# Mutating a nanobody against ribosomal protein bS6

The target is small ribosomal subunit protein bS6 from Bacteroidota.

Target sequence: MKRHYETVFILTPVLSQIKVEETVEKIQNFLKEKNAMVEYHESWGLKKLAYSINNKTTGYYELIQFQIDYTKASKNKNIISDLDLNFKRDEKVIRFLTVKLDKYALVYAKNRIQKIKSFKIDNYDR

Starting nanobody, numbered sequentially along the chain: DVQLVESGGGLVQAGGSLRLSCAASGFTFDDPPEYWGRQAPGKGREWVSDINPNNGDKYYASSVKGRFTISRDNAKNTLYLQMNNLKPEDTALYYCVKHRQISVGLYEKVWGQGTQVTVSS

Folding the sequences together gives this model.
């Protein structure tokens, strides 16, 4: 019983690159400690993107994809709520969104990752 | 539209006490503020305490445990922070935060302007 998730979180734009990396590492380590498997991480750098209907949020955008293996023996059934609490208590995080990936979104995500890996370290300037 | 207004700050000698209040206004009376943070001069913001609005569980940063108590009054839509045995290192701008859920899974933080606490030695 594996479920795939994507979280996108936005860090305050006043951070140094080192502080951005430290925050990402903290979230990845939290997921690993909860027996979630981090599948993919992508930094979008300093961006101004719309996360609501008519609003843009400037900050460092970070994307992490992970899976949770829900077995009957699993103790970490509340990993998503614990992740949300971690974001709420981190003053560097100004906005966050975590979604479950359905089969179509998962296929899209995997195809995008393979295209990035296969041919070029091109400047996805998006 | 949600607005958060903190009060109760001031100058106090070390060992003293202050009680901070955070009043929320707007249409969010069923979702009171739940979180205290602070920012010392020249430093970044840090979490101090929060309360789970559903079950009332209270949490504290290690630096304030045993000295600070978070509480709220749902009838007044107000969050409180009782600060006892204050130390000079508690000097900071104290602010409350509401975590607004815009849609399923999407959260945005709303900050108050803050109230200054200055602890003299």
């Amino acid at each position: 019983m594996k479920r795939h998730y994507e979280t996108v979180f936005i860090l305050t734009p006043v951070l140094s690159q080192i502080k951005v990396e430290e925050t990402v590492e903290k979230i990845q380590n939290f997921l690993k400690e909860k027996n979630a498997m981090v599948e993919y991480h992508e930094s979008w750098g300093l961006k101004k993107l719309a996360y609501s209907i008519n609003n843009k949020t400037t900050g460092y955008y970070e994307l992490i994809q992970f899976q949770i293996d829900y077995t009957k023996a699993s103790k970490n059934k509340n990993i998503i709520s614990d992740l949300d609490l971690n974001f709420k208590r981190d003053e560097k995080v100004i906005r966050f969104l975590t979604v479950k990936l359905d089969k179509y979104a998962l296929v899209y995500a995997k195809n995008r990752i393979q295209k990035i890996k296969s041919f070029k370290i091109d400047n996805y300037d998006r | 539209d949600v607005q958060l207004v903190e009060s109760g700050g001031g100058l106090v000698q070390a060992g003293g006490s202050l009680r901070l209040s955070c009043a929320a206004s707007g249409f969010t009376f069923d979702d009171p503020p739940e979180y205290w943070g602070r920012q010392a001069p020249g430093k970044g913001r840090e979490w101090v305490s929060d309360i789970n609005p559903n079950n009332g569980d209270k949490y504290y940063a290690s630096s304030v445990k045993g000295r600070f108590t978070i509480s709220r009054d749902n009838a007044k839509n107000t969050l409180y922070l009782q600060m006892n045995n204050l130390k000079p290192e508690d000097t900071a701008l104290y602010y409350c935060v509401k975590h607004r859920q815009i849609s399923v899974g999407l959260y945005e933080k709303v900050w108050g302007q803050g109230t200054q606490v200055t602890v003299s030695s």

Every structure and every effect on binding described here comes from computation, not experiment.

## Step 1: E108->Y

Binder E108, in CDR3, lies against target R95 and forms a salt bridge with it. The E108->Y variant is predicted to bind less tightly than the starting design, which remains the current lead.

The variant cannot be placed reliably on the target. Tyrosine has no negative charge to pair with the arginine, so losing the salt bridge is the likely cost.

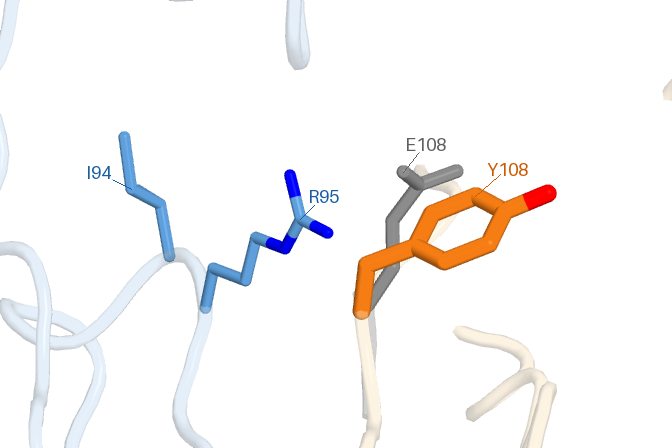
E108->Y beside target I94 and R95, with the old side chain gray, the new one orange and target residues blue. The close-ups each come from a single predicted structure, whose polar contacts are dashed; the text goes by what most predictions agree on, which may be fewer bonds.

## Step 2: V104->Y

Binder V104, also in CDR3, only grazes target L97. The V104->Y variant shows essentially unchanged predicted binding, and valine stays.

Tyrosine makes the same marginal contact. This position probably sits at the rim of the interface, where a larger side chain finds little to grip or collide with.

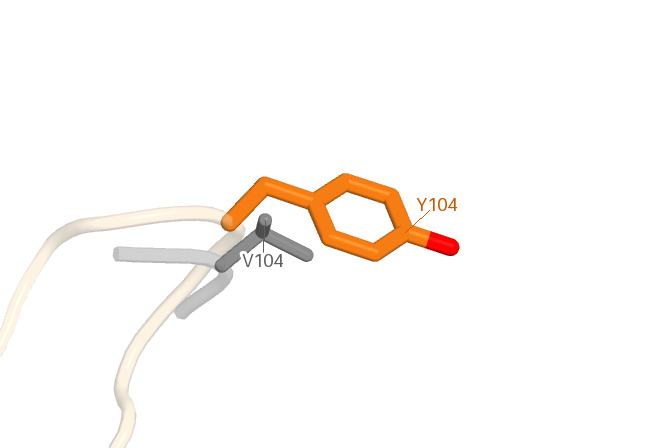
V104->Y, with no target residue near enough to be drawn.

## Step 3: K109->S

In CDR3, binder K109 hydrogen-bonds to the backbone of target F87, K88, D90 and V93, rests against K88 and V93, and pairs its own backbone with that of I94. Given K109->S, the variant is expected to fall short of the current lead in binding.

No dependable pose emerges. Serine is presumably too short to reach the backbone carbonyls that gather around lysine's charged tip.

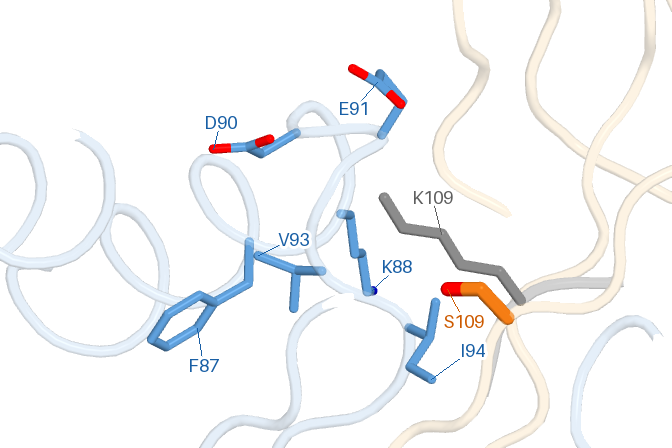
K109->S among target F87, K88, D90, E91, V93 and I94.

## Step 4: G105->L

Binder G105, in CDR3, makes a backbone-to-backbone hydrogen bond with target T98. With G105->L, the nanobody is computed to bind less tightly than the current lead.

Its placement is uncertain. Glycine allows close backbone approach and unusual backbone angles, and adding a side chain may compromise either.

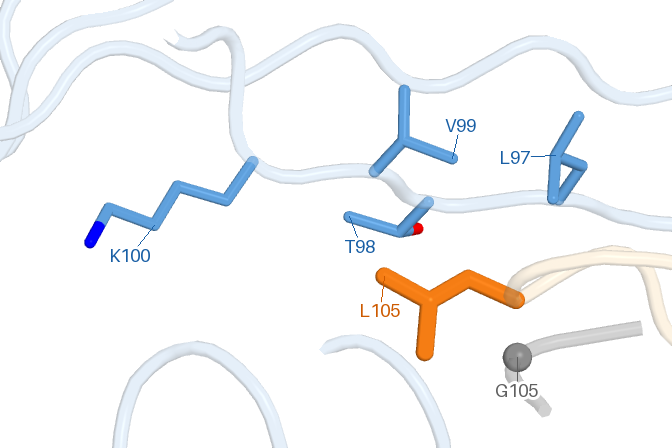
G105->L near target L97, T98, V99 and K100.

## Step 5: Y107->F

In CDR3, binder Y107 nestles against target K88 and F96, and its backbone hydrogen-bonds to that of F96. The Y107->F variant shows about the same modelled binding as the current lead and is not adopted.

Phenylalanine keeps all these contacts. Because the mutation removes only the hydroxyl, the ring appears to be the useful part of the side chain.

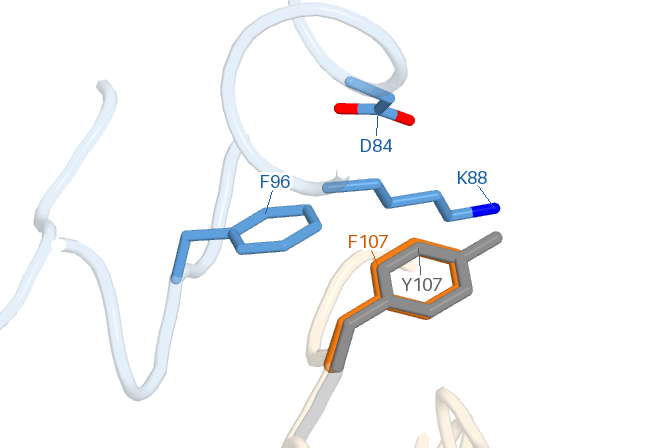
Y107->F with target D84, K88 and F96.

## Step 6: E108->M

This mutation puts methionine in place of the CDR3 glutamate that pairs with target R95. Given E108->M, binding is expected to be weaker than that of the current lead.

The new contacts cannot be assigned with confidence. Flexible methionine and aromatic tyrosine both lose ground here, which suggests that the missing charge matters more than the replacement's shape.

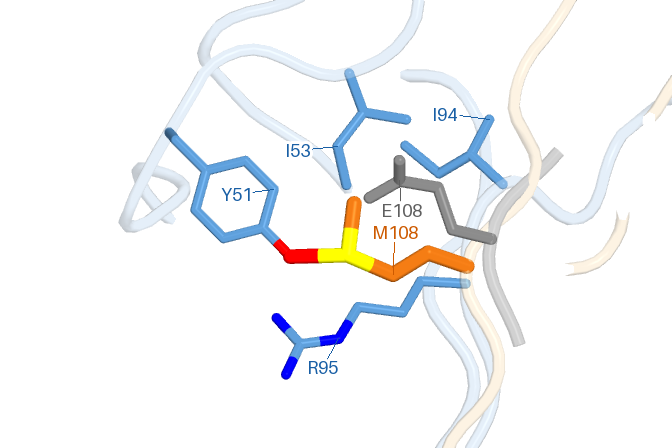
E108->M with target Y51, I53, I94 and R95.

## Step 7: I102->L

Binder I102, in CDR3, only brushes target R95. The I102->L variant is predicted to bind more tightly and becomes the current lead, so L102 is carried forward.

Leucine lightly touches target Y51 as well as R95. Moving the side chain's branch away from the backbone may help the loop settle, but such faint contacts do not explain the gain.

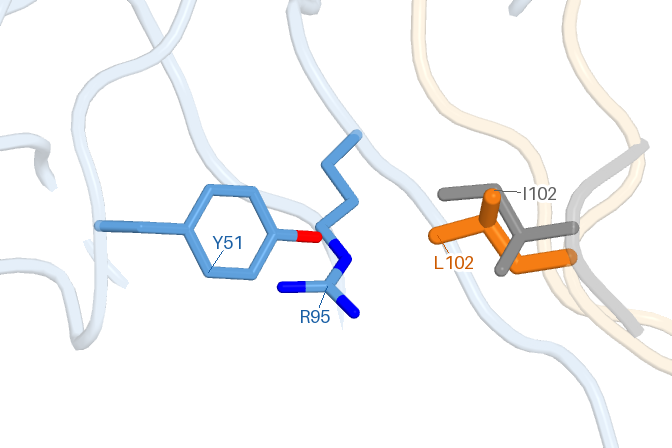
I102->L near target Y51 and R95.

## Step 8: K109->Y

In the current lead, binder K109 retains its hydrogen bonds to the target backbone and lies against target K88, V93 and I94. The K109->Y variant shows far poorer predicted binding.

The modelling yields no trustworthy arrangement. A rigid, neutral ring probably cannot fit where lysine reaches or reproduce its hydrogen bonds. Together with the serine result, this points to a need for a long, slender, positively charged side chain.

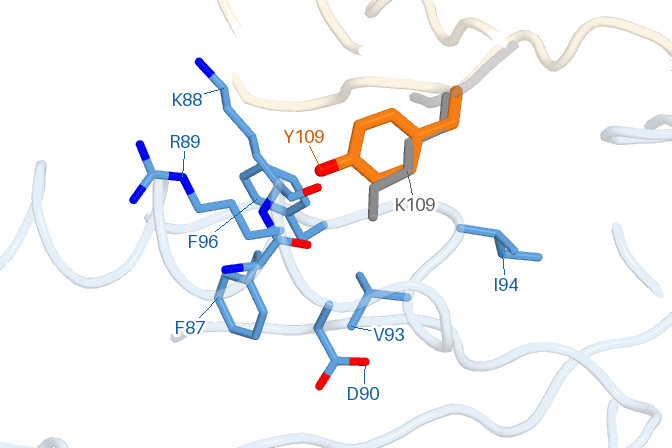
K109->Y laid onto the earlier design's pose, with target F87, K88, R89, D90, V93, I94 and F96.

## Step 9: G105->R

Here arginine replaces the CDR3 glycine whose backbone bonds to target T98. Given G105->R, the variant is expected to fall far short of the current lead in binding.

How it would sit on the target is unclear. Since both hydrophobic leucine and charged arginine do worse than glycine, the likely problem is accommodating a sizeable side chain at all.

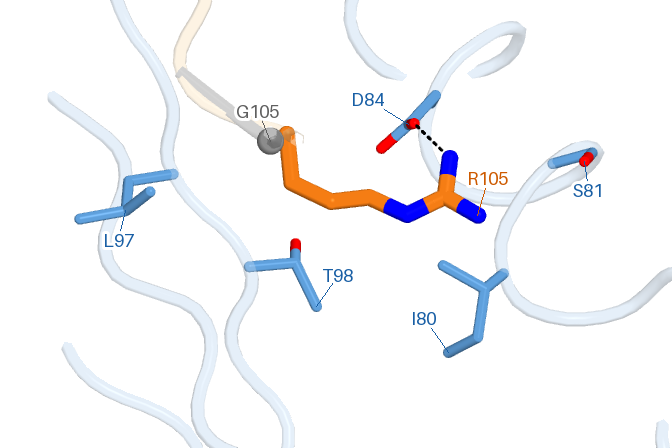
G105->R with target I80, S81, D84, L97 and T98.

## Step 10: Y107->N

The ring of binder Y107 lies against target K88 and F96. With Y107->N, the nanobody is computed to bind far less tightly than the current lead.

No well-defined complex results. Small, polar asparagine probably cannot cover the nonpolar surface offered by the target's phenylalanine and lysine stem. The contrast with Y107->F suggests that the hydroxyl is dispensable while the ring is needed.

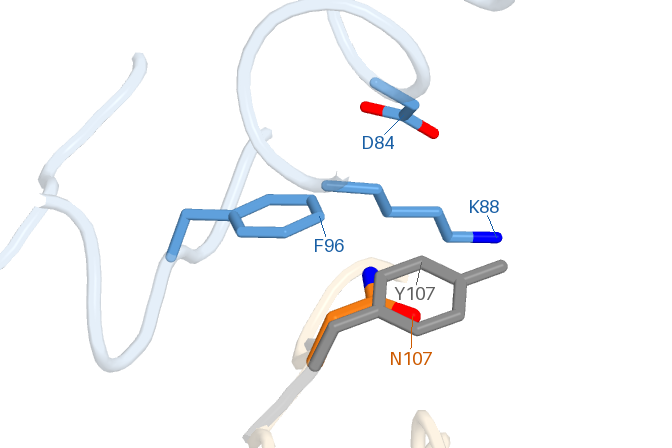
Y107->N with target D84, K88 and F96.

## Step 11: L106->I

Binder L106, in CDR3, rests on target R95 and L97. The L106->I variant shows much poorer modelled binding than the current lead.

Its bound geometry is unresolved. Isoleucine has leucine's atoms but branches nearer the backbone, which may spoil the fit or disturb the backbone bonds of neighbouring binder G105 and Y107. Even a conservative swap can be costly.

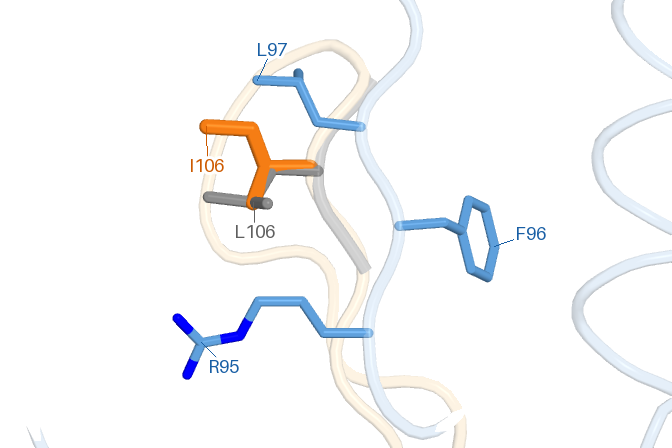
L106->I beside target R95, F96 and L97.

## Step 12: L106->Y

The same leucine, lying on target R95 and L97, now becomes tyrosine. Given L106->Y, the variant is expected to trail the current lead in binding.

Tyrosine still contacts both residues and adds a hydrogen bond to R95, so the contacts alone do not explain the loss. Leucine's shape may simply suit this spot better than either a ring or an earlier branch.

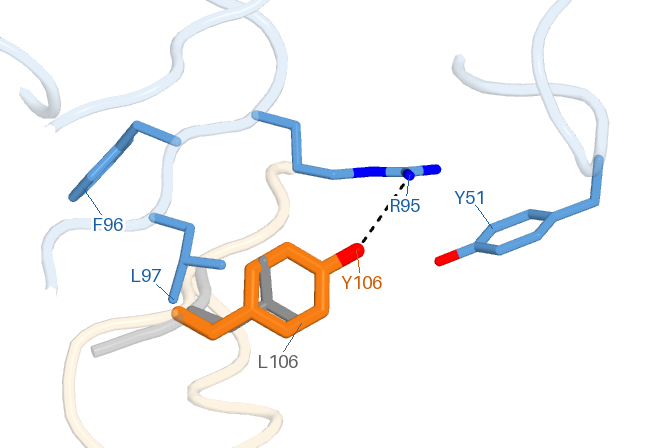
L106->Y with target Y51, R95, F96 and L97.

## Step 13: H99->D

Binder H99, near the start of CDR3, leans on target K88 and hydrogen-bonds to its backbone. The H99->D variant is predicted to bind less tightly than the current lead.

Aspartate still touches K88 but loses the hydrogen bond, and binder K109 loses its packing against target V93. A likely reason is that charged aspartate has no hydrogen to donate to a backbone carbonyl.

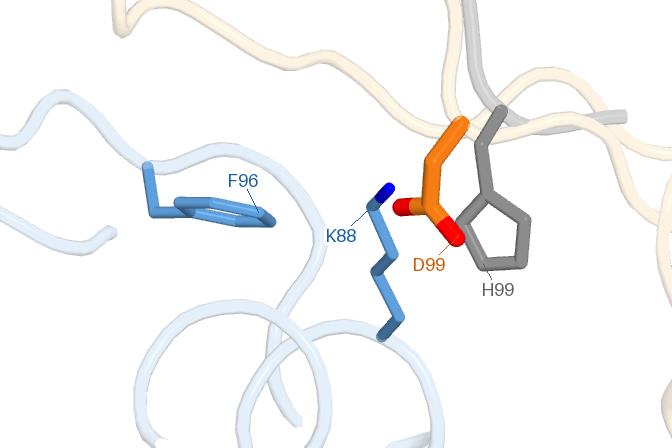
H99->D beside target K88 and F96.

## Step 14: H99->N

Asparagine now replaces the histidine that touches target K88 and bonds to its backbone. The H99->N variant shows far better predicted binding and becomes the current lead, carrying both N99 and L102.

Asparagine preserves both interactions with K88. Elsewhere, binder D50 takes over from binder W47 in packing against target R89, and binder K109 trades packing on target K88 for E91. A compact, neutral donor may keep the bond that aspartate loses while letting the surfaces settle better, though these shifts do not clearly account for so large a gain.

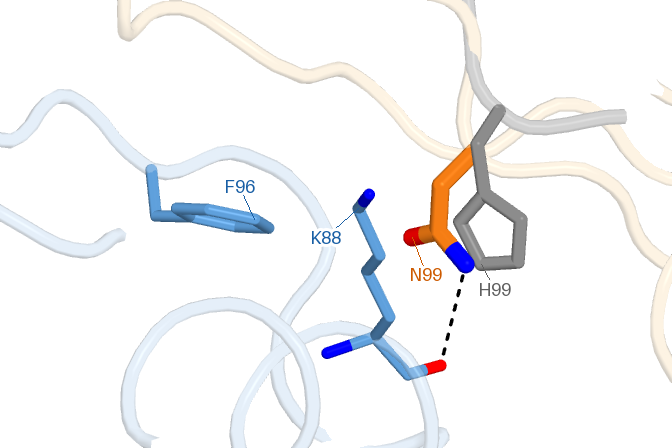
H99->N beside target K88 and F96.

## Step 15: D31->S

Binder D31, in CDR1, has no lasting contact with the target. Given D31->S, the variant is expected to surpass the current lead in binding, and it takes over that role.

Serine makes no persistent contact either, so direct interactions do not explain the improvement. An indirect effect on loop shape or overall charge is possible.

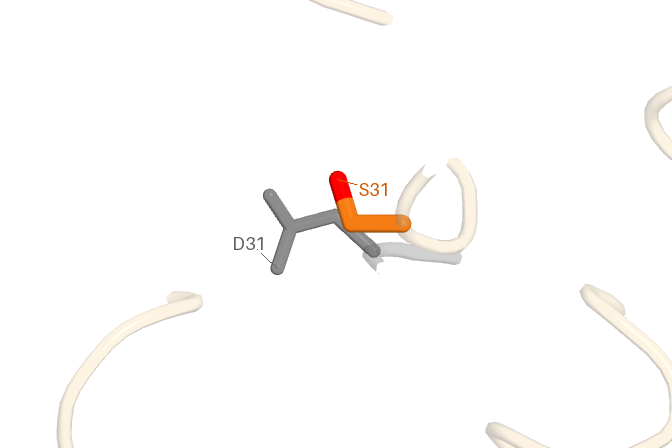
D31->S, with no target residue near enough to be drawn.

## The final design

The best design combines I102->L, H99->N and D31->S. It is predicted to bind far better than the starting nanobody, and its interface is modelled with confidence.

Final sequence: DVQLVESGGGLVQAGGSLRLSCAASGFTFDSPPEYWGRQAPGKGREWVSDINPNNGDKYYASSVKGRFTISRDNAKNTLYLQMNNLKPEDTALYYCVKNRQLSVGLYEKVWGQGTQVTVSS

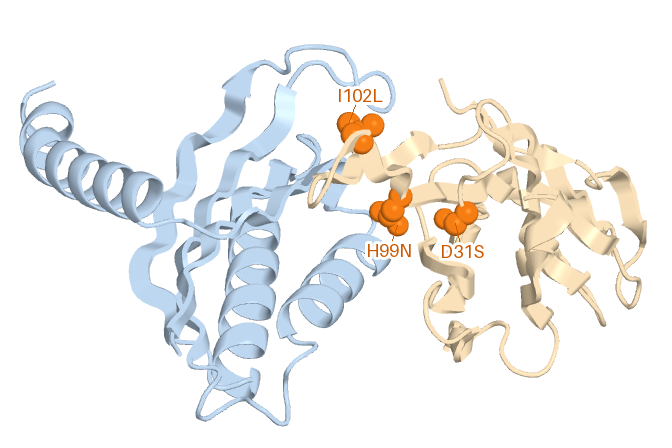
The whole final complex, with the target pale blue, the binder pale orange and side chains that differ from the start as orange spheres.

## What bS6 wants from a binder

The predictions favor a CDR3 that runs alongside the target's strand, pairing the backbones of binder G105, Y107 and K109 with target T98, F96 and I94. Along this stretch they favor glycine at 105, leucine at 106, an aromatic ring at 107, a negative charge at 108 facing target R95, and lysine at 109 to reach the target's backbone carbonyls. In the final model, binder E108 also contacts target Y51 and I53.

At binder position 99, a small, neutral hydrogen-bond donor does best. Leucine at 102 and serine at 31 help for less evident reasons, while 104 accepts valine or tyrosine.

Around this core, binder Y35, R45, Y95 and W111 engage target E91, binder D50 and Y59 meet target R89, and binder N52 rests on target L85. These positions are not varied, so their individual contributions are unknown.

The predictions argue against adding bulk at 105, reshaping the leucine at 106, removing the ring at 107, neutralizing 108 or 109, or placing an acid at 99.